# Substitutions in a minibinder against RecX

The target is the regulatory protein RecX from Bacteroidota.

Target sequence: MNEAREKIRGYCLYRERSQKEVRDKLLSYGLFPEIADTLLSELIQERFVDEERFARAFVRGKYKIKKWGRIKIKQALYPHQLSAYVLKKAFSEIDPELYYQNLIALCQKRWPLSKGPNDYVRRSKLIGYLQRQGYEMDLIRDVVEAELGRD

Starting binder: SIYDAIDAALIAIDKIDDLQDDIMMKIQYDIFVNDVKEPKTQASLAKNFGKYGALQSLKEKLEKLRKFLTKNA

Modelled complex:
């Protein structure tokens, strides 16, 4: 019990963790589920674990550093089983201006790699990439038109 | 088409980059938080460095293929 408490506190201090991550880690120590839930409750009361703090840090890191779009960030957060309220608060971390600038930068970097027999096919490949990075189609259309001109 | 093949290689490279990021986080945790002398930590590091290296080798081969296909488009 005390050994598990020390290990899990270090796990939480290294970086922000969701409640699901902490519970899964506790179970990986070989603890019975009711013991893992008791320790998880202690960690929440002591503020070692905070779902909103985790979700805000996750969104902030993915959009600023990895330059992910909202759709990809939300898909990656799905296994953490976060509430709609927590997700809404977490996505408020996104600065719309920086988010738009990230999409412009990705567009500019990827265009030379997007190959096709004509510009229509090249644009299709570029749009597919930007969509896979998790950006919304209406925003992708606006950025591609602004950067490459109308078809 | 050859253009679809080029795009498929780029997609695979993008996915490998994401996988390598996840693996590197696990490696960093083992190095900075766990006791690296423990056998479990050493096994985890060996496994994850091996996965990272295999993915790097595959990514390099995919990049060579993509460049070859681009020249022949």
């Amino acid at each position: 019990m005390n050994e598990a408490r020390e290990k899990i506190r270090g796990y939480c201090l290294y970086r922000e963790r969701s409640q699901k991550e902490v519970r899964d880690k506790l179970l990986s120590y070989g603890l019975f589920p009711e013991i893992a839930d008791t320790l998880l409750s202690e960690l929440i009361q002591e503020r070692f674990v905070d779902e909103e703090r985790f979700a805000r840090a996750f969104v902030r890191g993915k959009y600023k550093i990895k330059k992910w779009g909202r759709i990809k960030i939300k898909q990656a957060l799905y296994p953490h089983q976060l509430s709609a309220y927590v997700l809404k608060k977490a996505f408020s971390e996104i600065d719309p201006e920086l988010y738009y600038q990230n999409l412009i930068a990705l567009c500019q970097k990827r265009w030379p790699l997007s190959k096709g027999p004509n510009d229509y096919v090249r644009r299709s490949k570029l749009i597919g990439y930007l969509q896979r990075q998790g950006y919304e189609m209406d925003l992708i259309r606006d950025v591609v038109e602004a950067e490459l001109g109308r078809d | 088409s050859i253009y679809d093949a080029i795009d498929a290689a780029l997609i695979a490279i993008d996915k490998i980059d994401d996988l390598q990021d996840d693996i590197m986080m696990k490696i960093q945790y083992d190095i900075f938080v766990n006791d690296v002398k423990e056998p479990k930590t050493q096994a985890s590091l060996a496994k994850n460095f091996g996965k990272y290296g295999a993915l790097q080798s595959l990514k390099e081969k995919l990049e060579k293929l993509r460049k070859f296909l681009t020249k022949n488009a």

All structures and contacts here come from computer models of the complex, and every binding outcome is a prediction drawn from them rather than a measurement.

## The end of helix 1

Trial 1 made Ile31Leu in the binder's first helix, where Ile31 had no lasting contact with the target. Computed binding went up, and the substitution was kept. Leu31 had no consistent partner on RecX either, so the contacts do not explain the gain, although leucine generally suits a helix better than the beta-branched isoleucine.

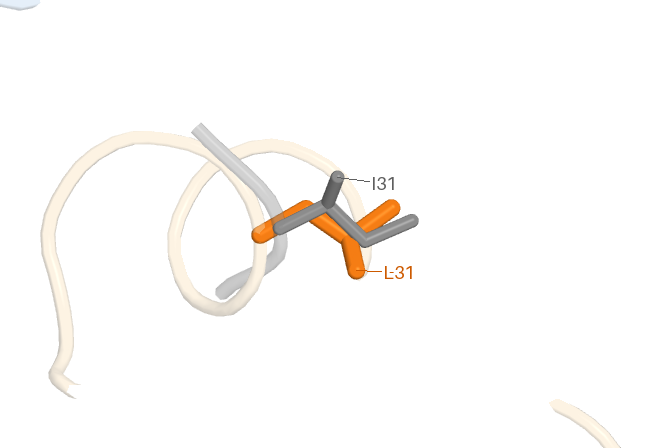
Binder substitution Ile31Leu, with the old side chain gray and the new one orange; target residues are blue in these close-ups, but none is near enough to appear here. Only one of the repeated predictions is pictured each time, with dashes for its possible hydrogen bonds; the text counts only contacts that most of the models share.

Trial 2 combined Tyr29Asp with Phe49Met. Binder Tyr29 had rested against target Tyr11 and Tyr14, while Phe49, in helix 2, had no regular target contact. The pair was predicted to improve binding, and both were carried forward. Asp29 formed salt bridges with target Arg15 and Arg17, binder Val33 picked up a contact with target Tyr11, and Met49 did not engage RecX. Placing a carboxylate beside the arginines is the likeliest source of the gain, but neither substitution was tried alone.

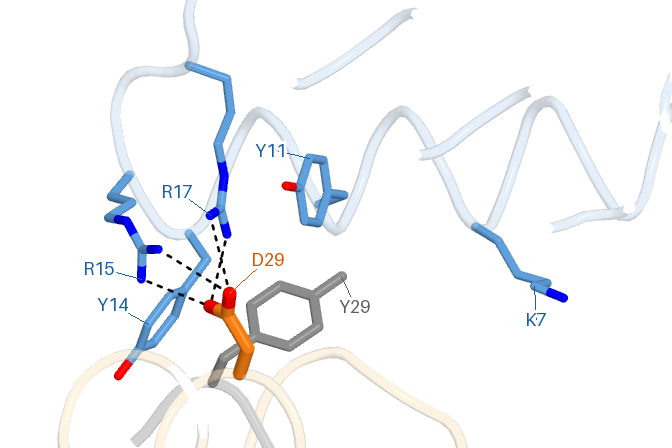
Tyr29Asp on the binder, shown with target Tyr11, Tyr14, Arg15 and Arg17.

## Along helix 1, facing target Lys115, Lys125 and Tyr14

Trial 3 was Asp7Trp, at a binder residue that lay against target Lys125. It scored far below the best design so far and was dropped. The variant could not be placed reliably on RecX, so its contacts are unknown. A small, negative side chain probably suits the surroundings of this lysine better than a large, neutral ring system.

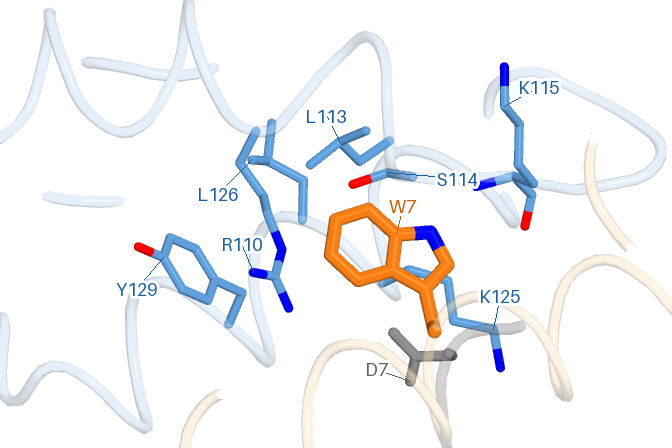
Asp7Trp laid onto the earlier design's pose, among target Arg110, Leu113, Lys115, Lys125 and Tyr129.

Trial 4 introduced Leu19Glu and Gln28Asp. In the best design so far, binder Leu19 had no persistent target contact and Gln28 touched target Tyr14. Computed binding went down sharply, and neither was kept. Asp28 still touched Tyr14 and Glu19 found no partner, so the contacts offer no explanation. Leu19 may support the binder's own fold, and aspartate tends to destabilize helices, so either change could be responsible.

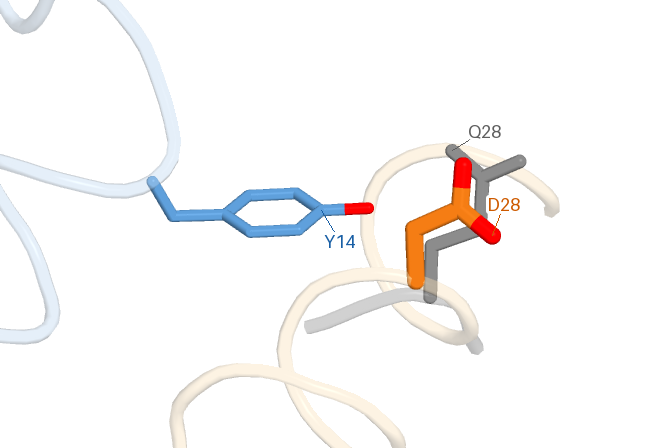
Gln28Asp on the binder, next to target Tyr14.

In trial 5, Tyr3Leu replaced a binder ring that lay along the target loop of Lys115, Gly116 and Pro117. This was predicted to be very harmful, and Tyr3 stayed. No dependable bound arrangement emerged. Leucine is hydrophobic, but it probably cannot match the flat face that tyrosine offers to a glycine backbone and a proline ring.

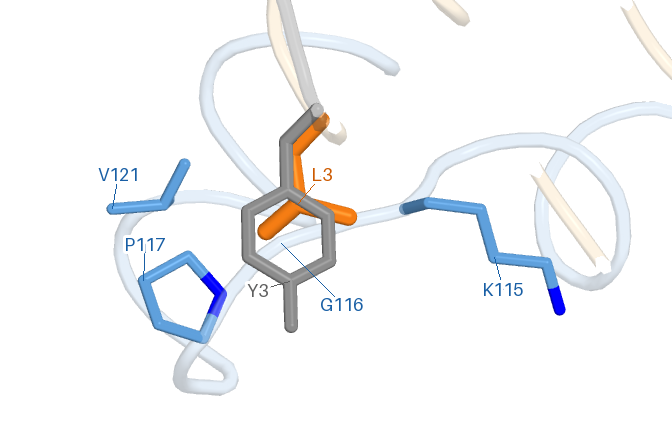
Tyr3Leu superimposed on the earlier pose, with target Lys115, Gly116, Pro117 and Val121.

Trial 6 changed the same loop-facing binder residue with Tyr3Lys. The variant scored far below the best design so far and was discarded. Its position on the target was uncertain. As with leucine, losing the ring is a plausible cause, and a positive charge near target Lys115 may have added repulsion.

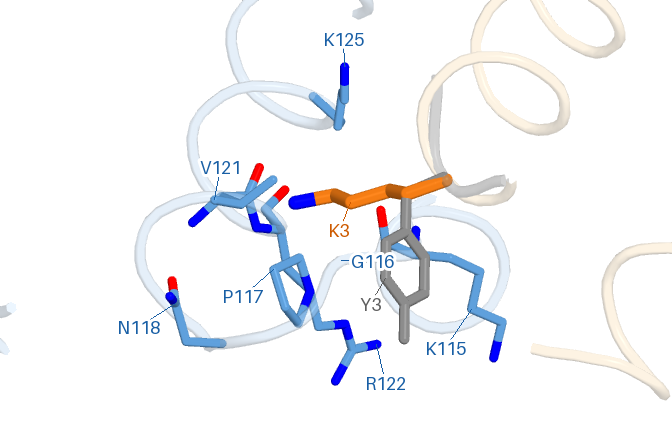
Tyr3Lys superimposed on the earlier pose, with target Lys115, Gly116, Pro117, Arg122 and Lys125.

Trial 7 paired Asp7Tyr with Gln28Asp, altering the binder residues that met target Lys125 and Tyr14, respectively. Together they were predicted to impair binding severely and were left behind. The model gave no trustworthy complex. Removing the acid beside Lys125 could account for this, but Gln28Asp had also been part of the loss in trial 4, so this trial could not separate their effects.

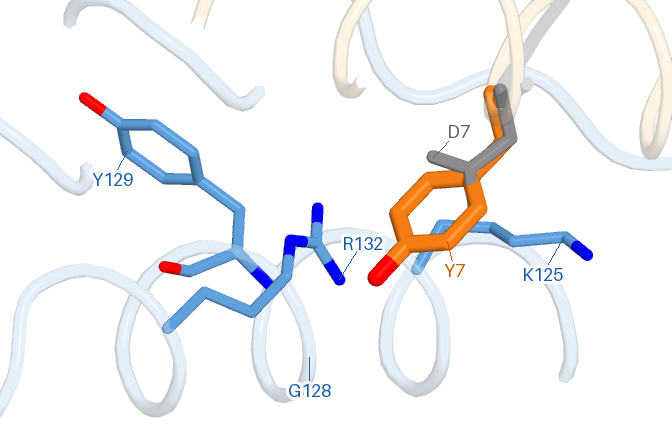
Asp7Tyr placed on the earlier pose, near target Lys125, Gly128, Tyr129 and Arg132.

Trial 8 made Leu10Gln and Gln28His. Binder Leu10 had nestled against target Arg110 and Leu113, and Gln28 against target Tyr14. Computed binding fell a long way, so the pair was not adopted. His28 retained the Tyr14 contact, whereas Gln10 touched Arg110 but no longer Leu113. This suggests that a polar amide substitutes poorly in a leucine-to-leucine hydrophobic contact, though His28 may share the blame.

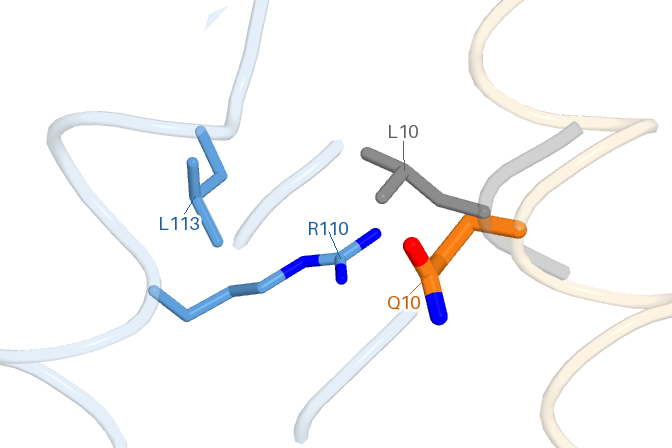
Leu10Gln on the binder, facing target Arg110 and Leu113.

Trial 9 returned to the binder tyrosine on the target's Lys115 to Pro117 loop, with Tyr3Val. It was predicted to be strongly harmful and was set aside. The binder had no well-defined placement. Leucine, lysine and valine differ in size and charge yet fared alike, which points to something they all lack, such as tyrosine's aromatic surface or its hydroxyl.

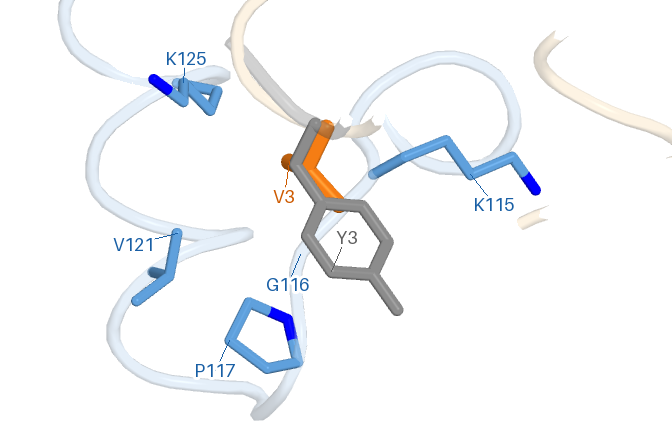
Tyr3Val overlaid on the earlier pose, with target Lys115, Gly116, Pro117, Val121 and Lys125.

Trial 10 applied Asp7Phe to the binder aspartate beside target Lys125. Computed binding dropped steeply, and Asp7 was retained. The modeled complex was too uncertain to show new contacts. Like tryptophan, phenylalanine removes the negative charge and adds bulk, and either effect could be costly here.

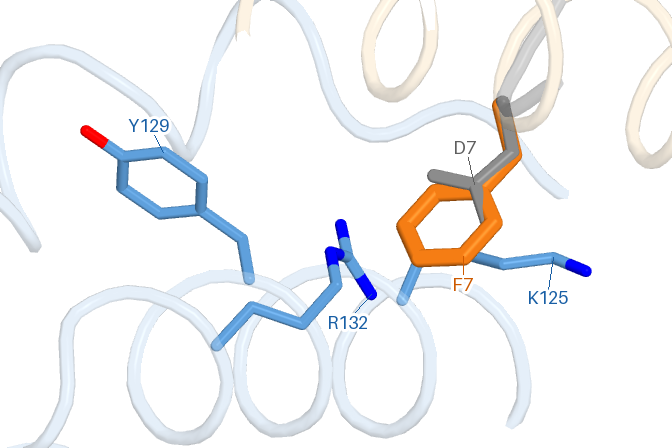
Asp7Phe overlaid on the earlier pose, beside target Lys125, Tyr129 and Arg132.

Trial 11 altered neighboring binder residues with Ile6Trp and Asp7Gln. Ile6 had leaned on target Lys115, and Asp7 on target Lys125. The result scored far below the best design so far and went no further. It had no reliable binding position. Glutamine is polar but neutral, so the loss fits a need for the charge or compactness of Asp7, although the large tryptophan at position 6 could also have caused it.

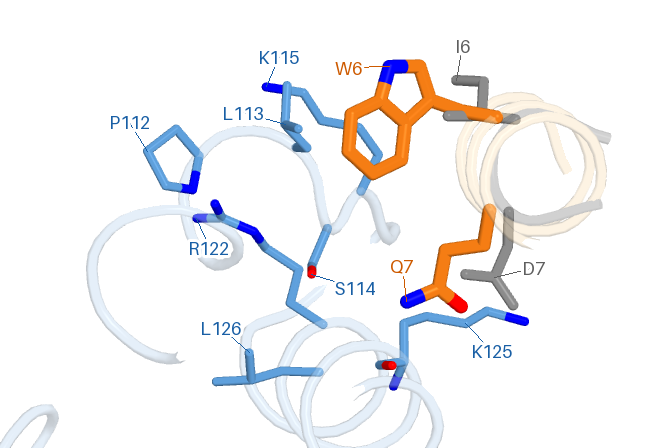
Ile6Trp and Asp7Gln laid onto the earlier pose, with target Leu113, Lys115, Arg122 and Lys125.

Trial 12 made Asp7Tyr alone, again replacing the binder's contact with target Lys125. This was predicted to impair binding greatly and was not kept. Once more, no convincing complex formed in the model. Asp7Tyr was therefore enough to produce a large loss without the Gln28Asp of trial 7. Every replacement at position 7 was both larger than aspartate and uncharged, so size and charge both remain possible reasons.

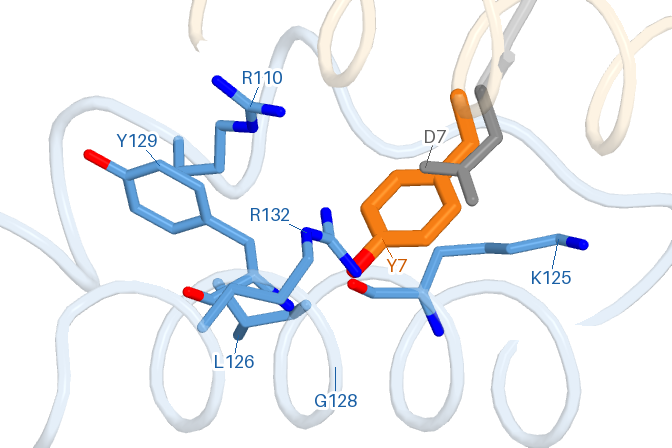
Asp7Tyr on the earlier pose, surrounded by target Arg110, Lys125, Leu126, Tyr129 and Arg132.

## The middle of helix 1, facing target Arg110 and Arg132

Trial 13 was Asp14Ala. Binder Asp14 had formed a salt bridge with target Arg110 and sat against target Tyr129. Computed binding went far down, and the aspartate stayed. The variant's location on RecX could not be pinned down. Since alanine favors helices and is unlikely to clash, the loss probably reflects the missing interactions of the aspartate, especially its pairing with arginine.

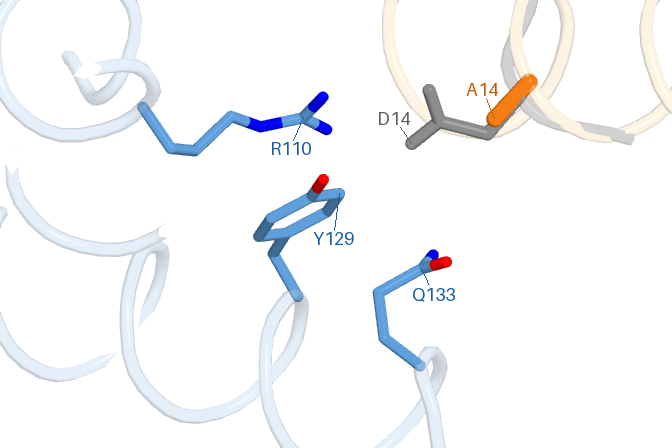
Asp14Ala placed on the earlier pose, with target Arg110, Tyr129 and Gln133.

Trial 14 brought together Leu10His and Asp18Lys. Binder Leu10 had contacted target Arg110 and Leu113, and Asp18 had made a salt bridge with target Lys72. The combination was predicted to be very harmful and was dropped. No clear binding mode remained. Histidine, like glutamine earlier, makes position 10 more polar, while Lys18 would set a positive charge opposite another lysine. Either could explain the result.

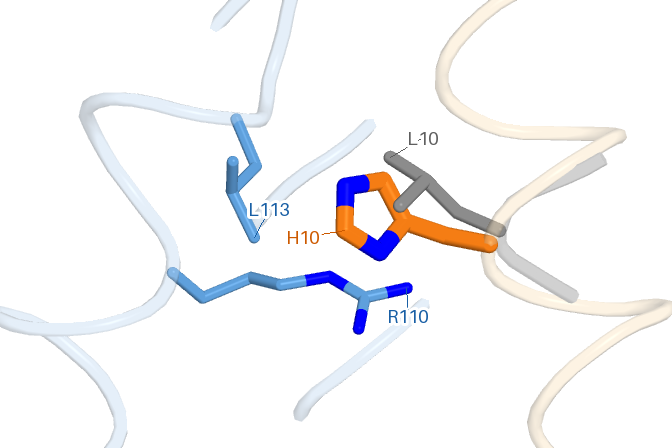
Leu10His placed on the earlier pose, next to target Arg110 and Leu113.

In trial 15, Ile11Tyr changed the binder residue lying against target Arg132. It was predicted to be harmless but brought no clear gain, so the best design so far kept Ile11. The new tyrosine also lay against Arg132. An arginine can accommodate either an aliphatic or an aromatic neighbor, which may be why the exchange made little difference.

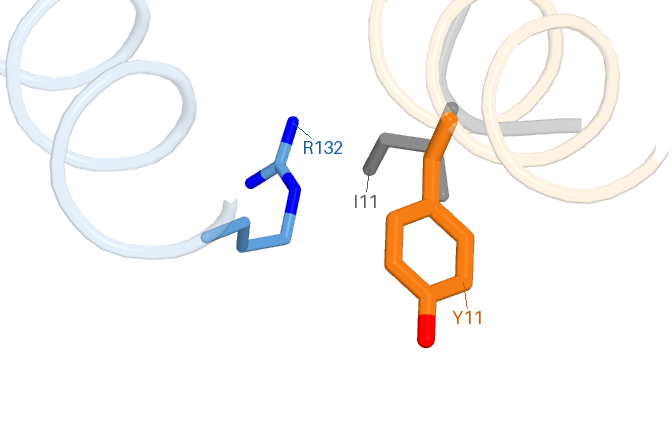
Ile11Tyr on the binder, alongside target Arg132.

## Target Tyr14 and the end of the binder's helix 2

Trial 16 made Gln28Glu and Asn72Gln. Binder Gln28 had touched target Tyr14, while Asn72, in helix 2, had no stable target contact. The variant scored above the best design so far, and both substitutions were kept. Glu28 remained against Tyr14, Gln72 gained no partner, and binder Thr70 lost its contact with target Lys115, so no new contact explains the improvement. Extra negative charge near target Arg15 might help, with glutamate suiting a helix better than the aspartate tried earlier. However, Glu28 showed no salt bridge, and Asn72Gln may have contributed.

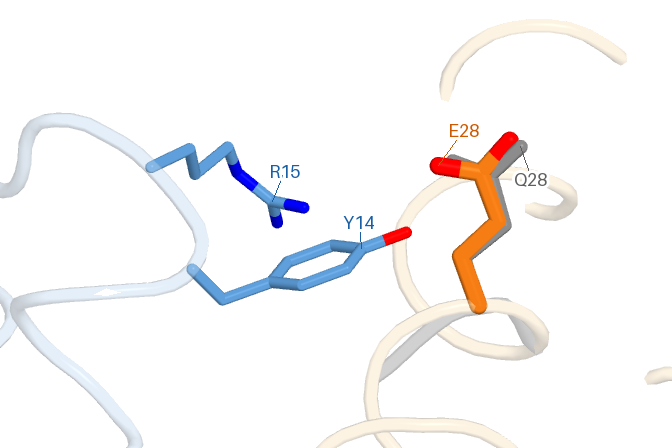
Gln28Glu on the binder, with target Tyr14 and Arg15.

## The whole interface

The best design overall came from trial 16 and carried Gln28Glu, Tyr29Asp, Ile31Leu, Phe49Met and Asn72Gln. Its computed binding was far above that of the starting binder, and its interface was modeled with confidence.

Final binder: SIYDAIDAALIAIDKIDDLQDDIMMKIEDDLFVNDVKEPKTQASLAKNMGKYGALQSLKEKLEKLRKFLTKQA

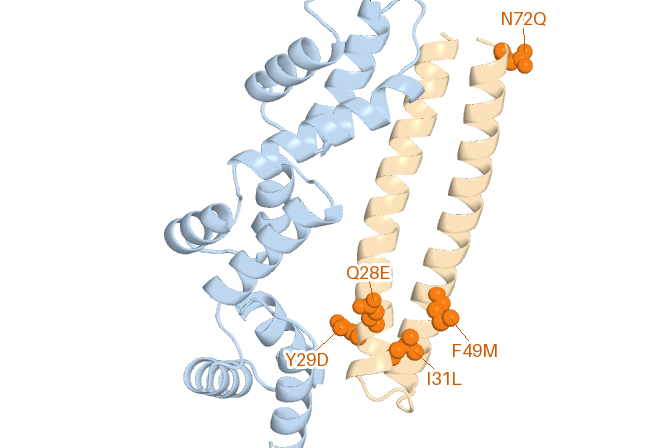
The final complex, with RecX pale blue, the binder pale orange and the side chains that differ from the start as orange spheres.

The predictions favor a binder helix that presents acidic side chains to the lysines and arginines of RecX. The clearest cases are binder Asp7 beside target Lys125 and binder Asp14 paired with target Arg110, where single substitutions were very costly. In the final model, binder Asp29 also bridged to target Arg15 and Arg17, and Asp18 to target Lys72, though these positions were only changed alongside others. The bridges from binder Asp4 to target Lys125 and from Asp21 to target Lys66 were never tested.

Among those acids, the predictions favor tyrosine at binder position 3, against the target's Lys115 to Pro117 loop, and probably a hydrophobic residue such as leucine at position 10, against target Leu113. Position 11 accepted isoleucine or tyrosine. At the far end of the helix, binder Glu28, Phe32 and Val33 gathered around target Tyr14, and leucine was preferred at position 31 despite lacking a steady contact. Beyond them, binder Asn34 hydrogen-bonded to target Lys25, and binder Lys40 to the backbone of target Ser28.

The changes to avoid, by these predictions, are bulky neutral residues at binder position 7, aliphatic or positive replacements for Tyr3, and removal of the acid at position 14. With less certainty, because they came in pairs, the same goes for a polar residue at 10, lysine at 18, tryptophan at 6, glutamate at 19, and aspartate or histidine at 28.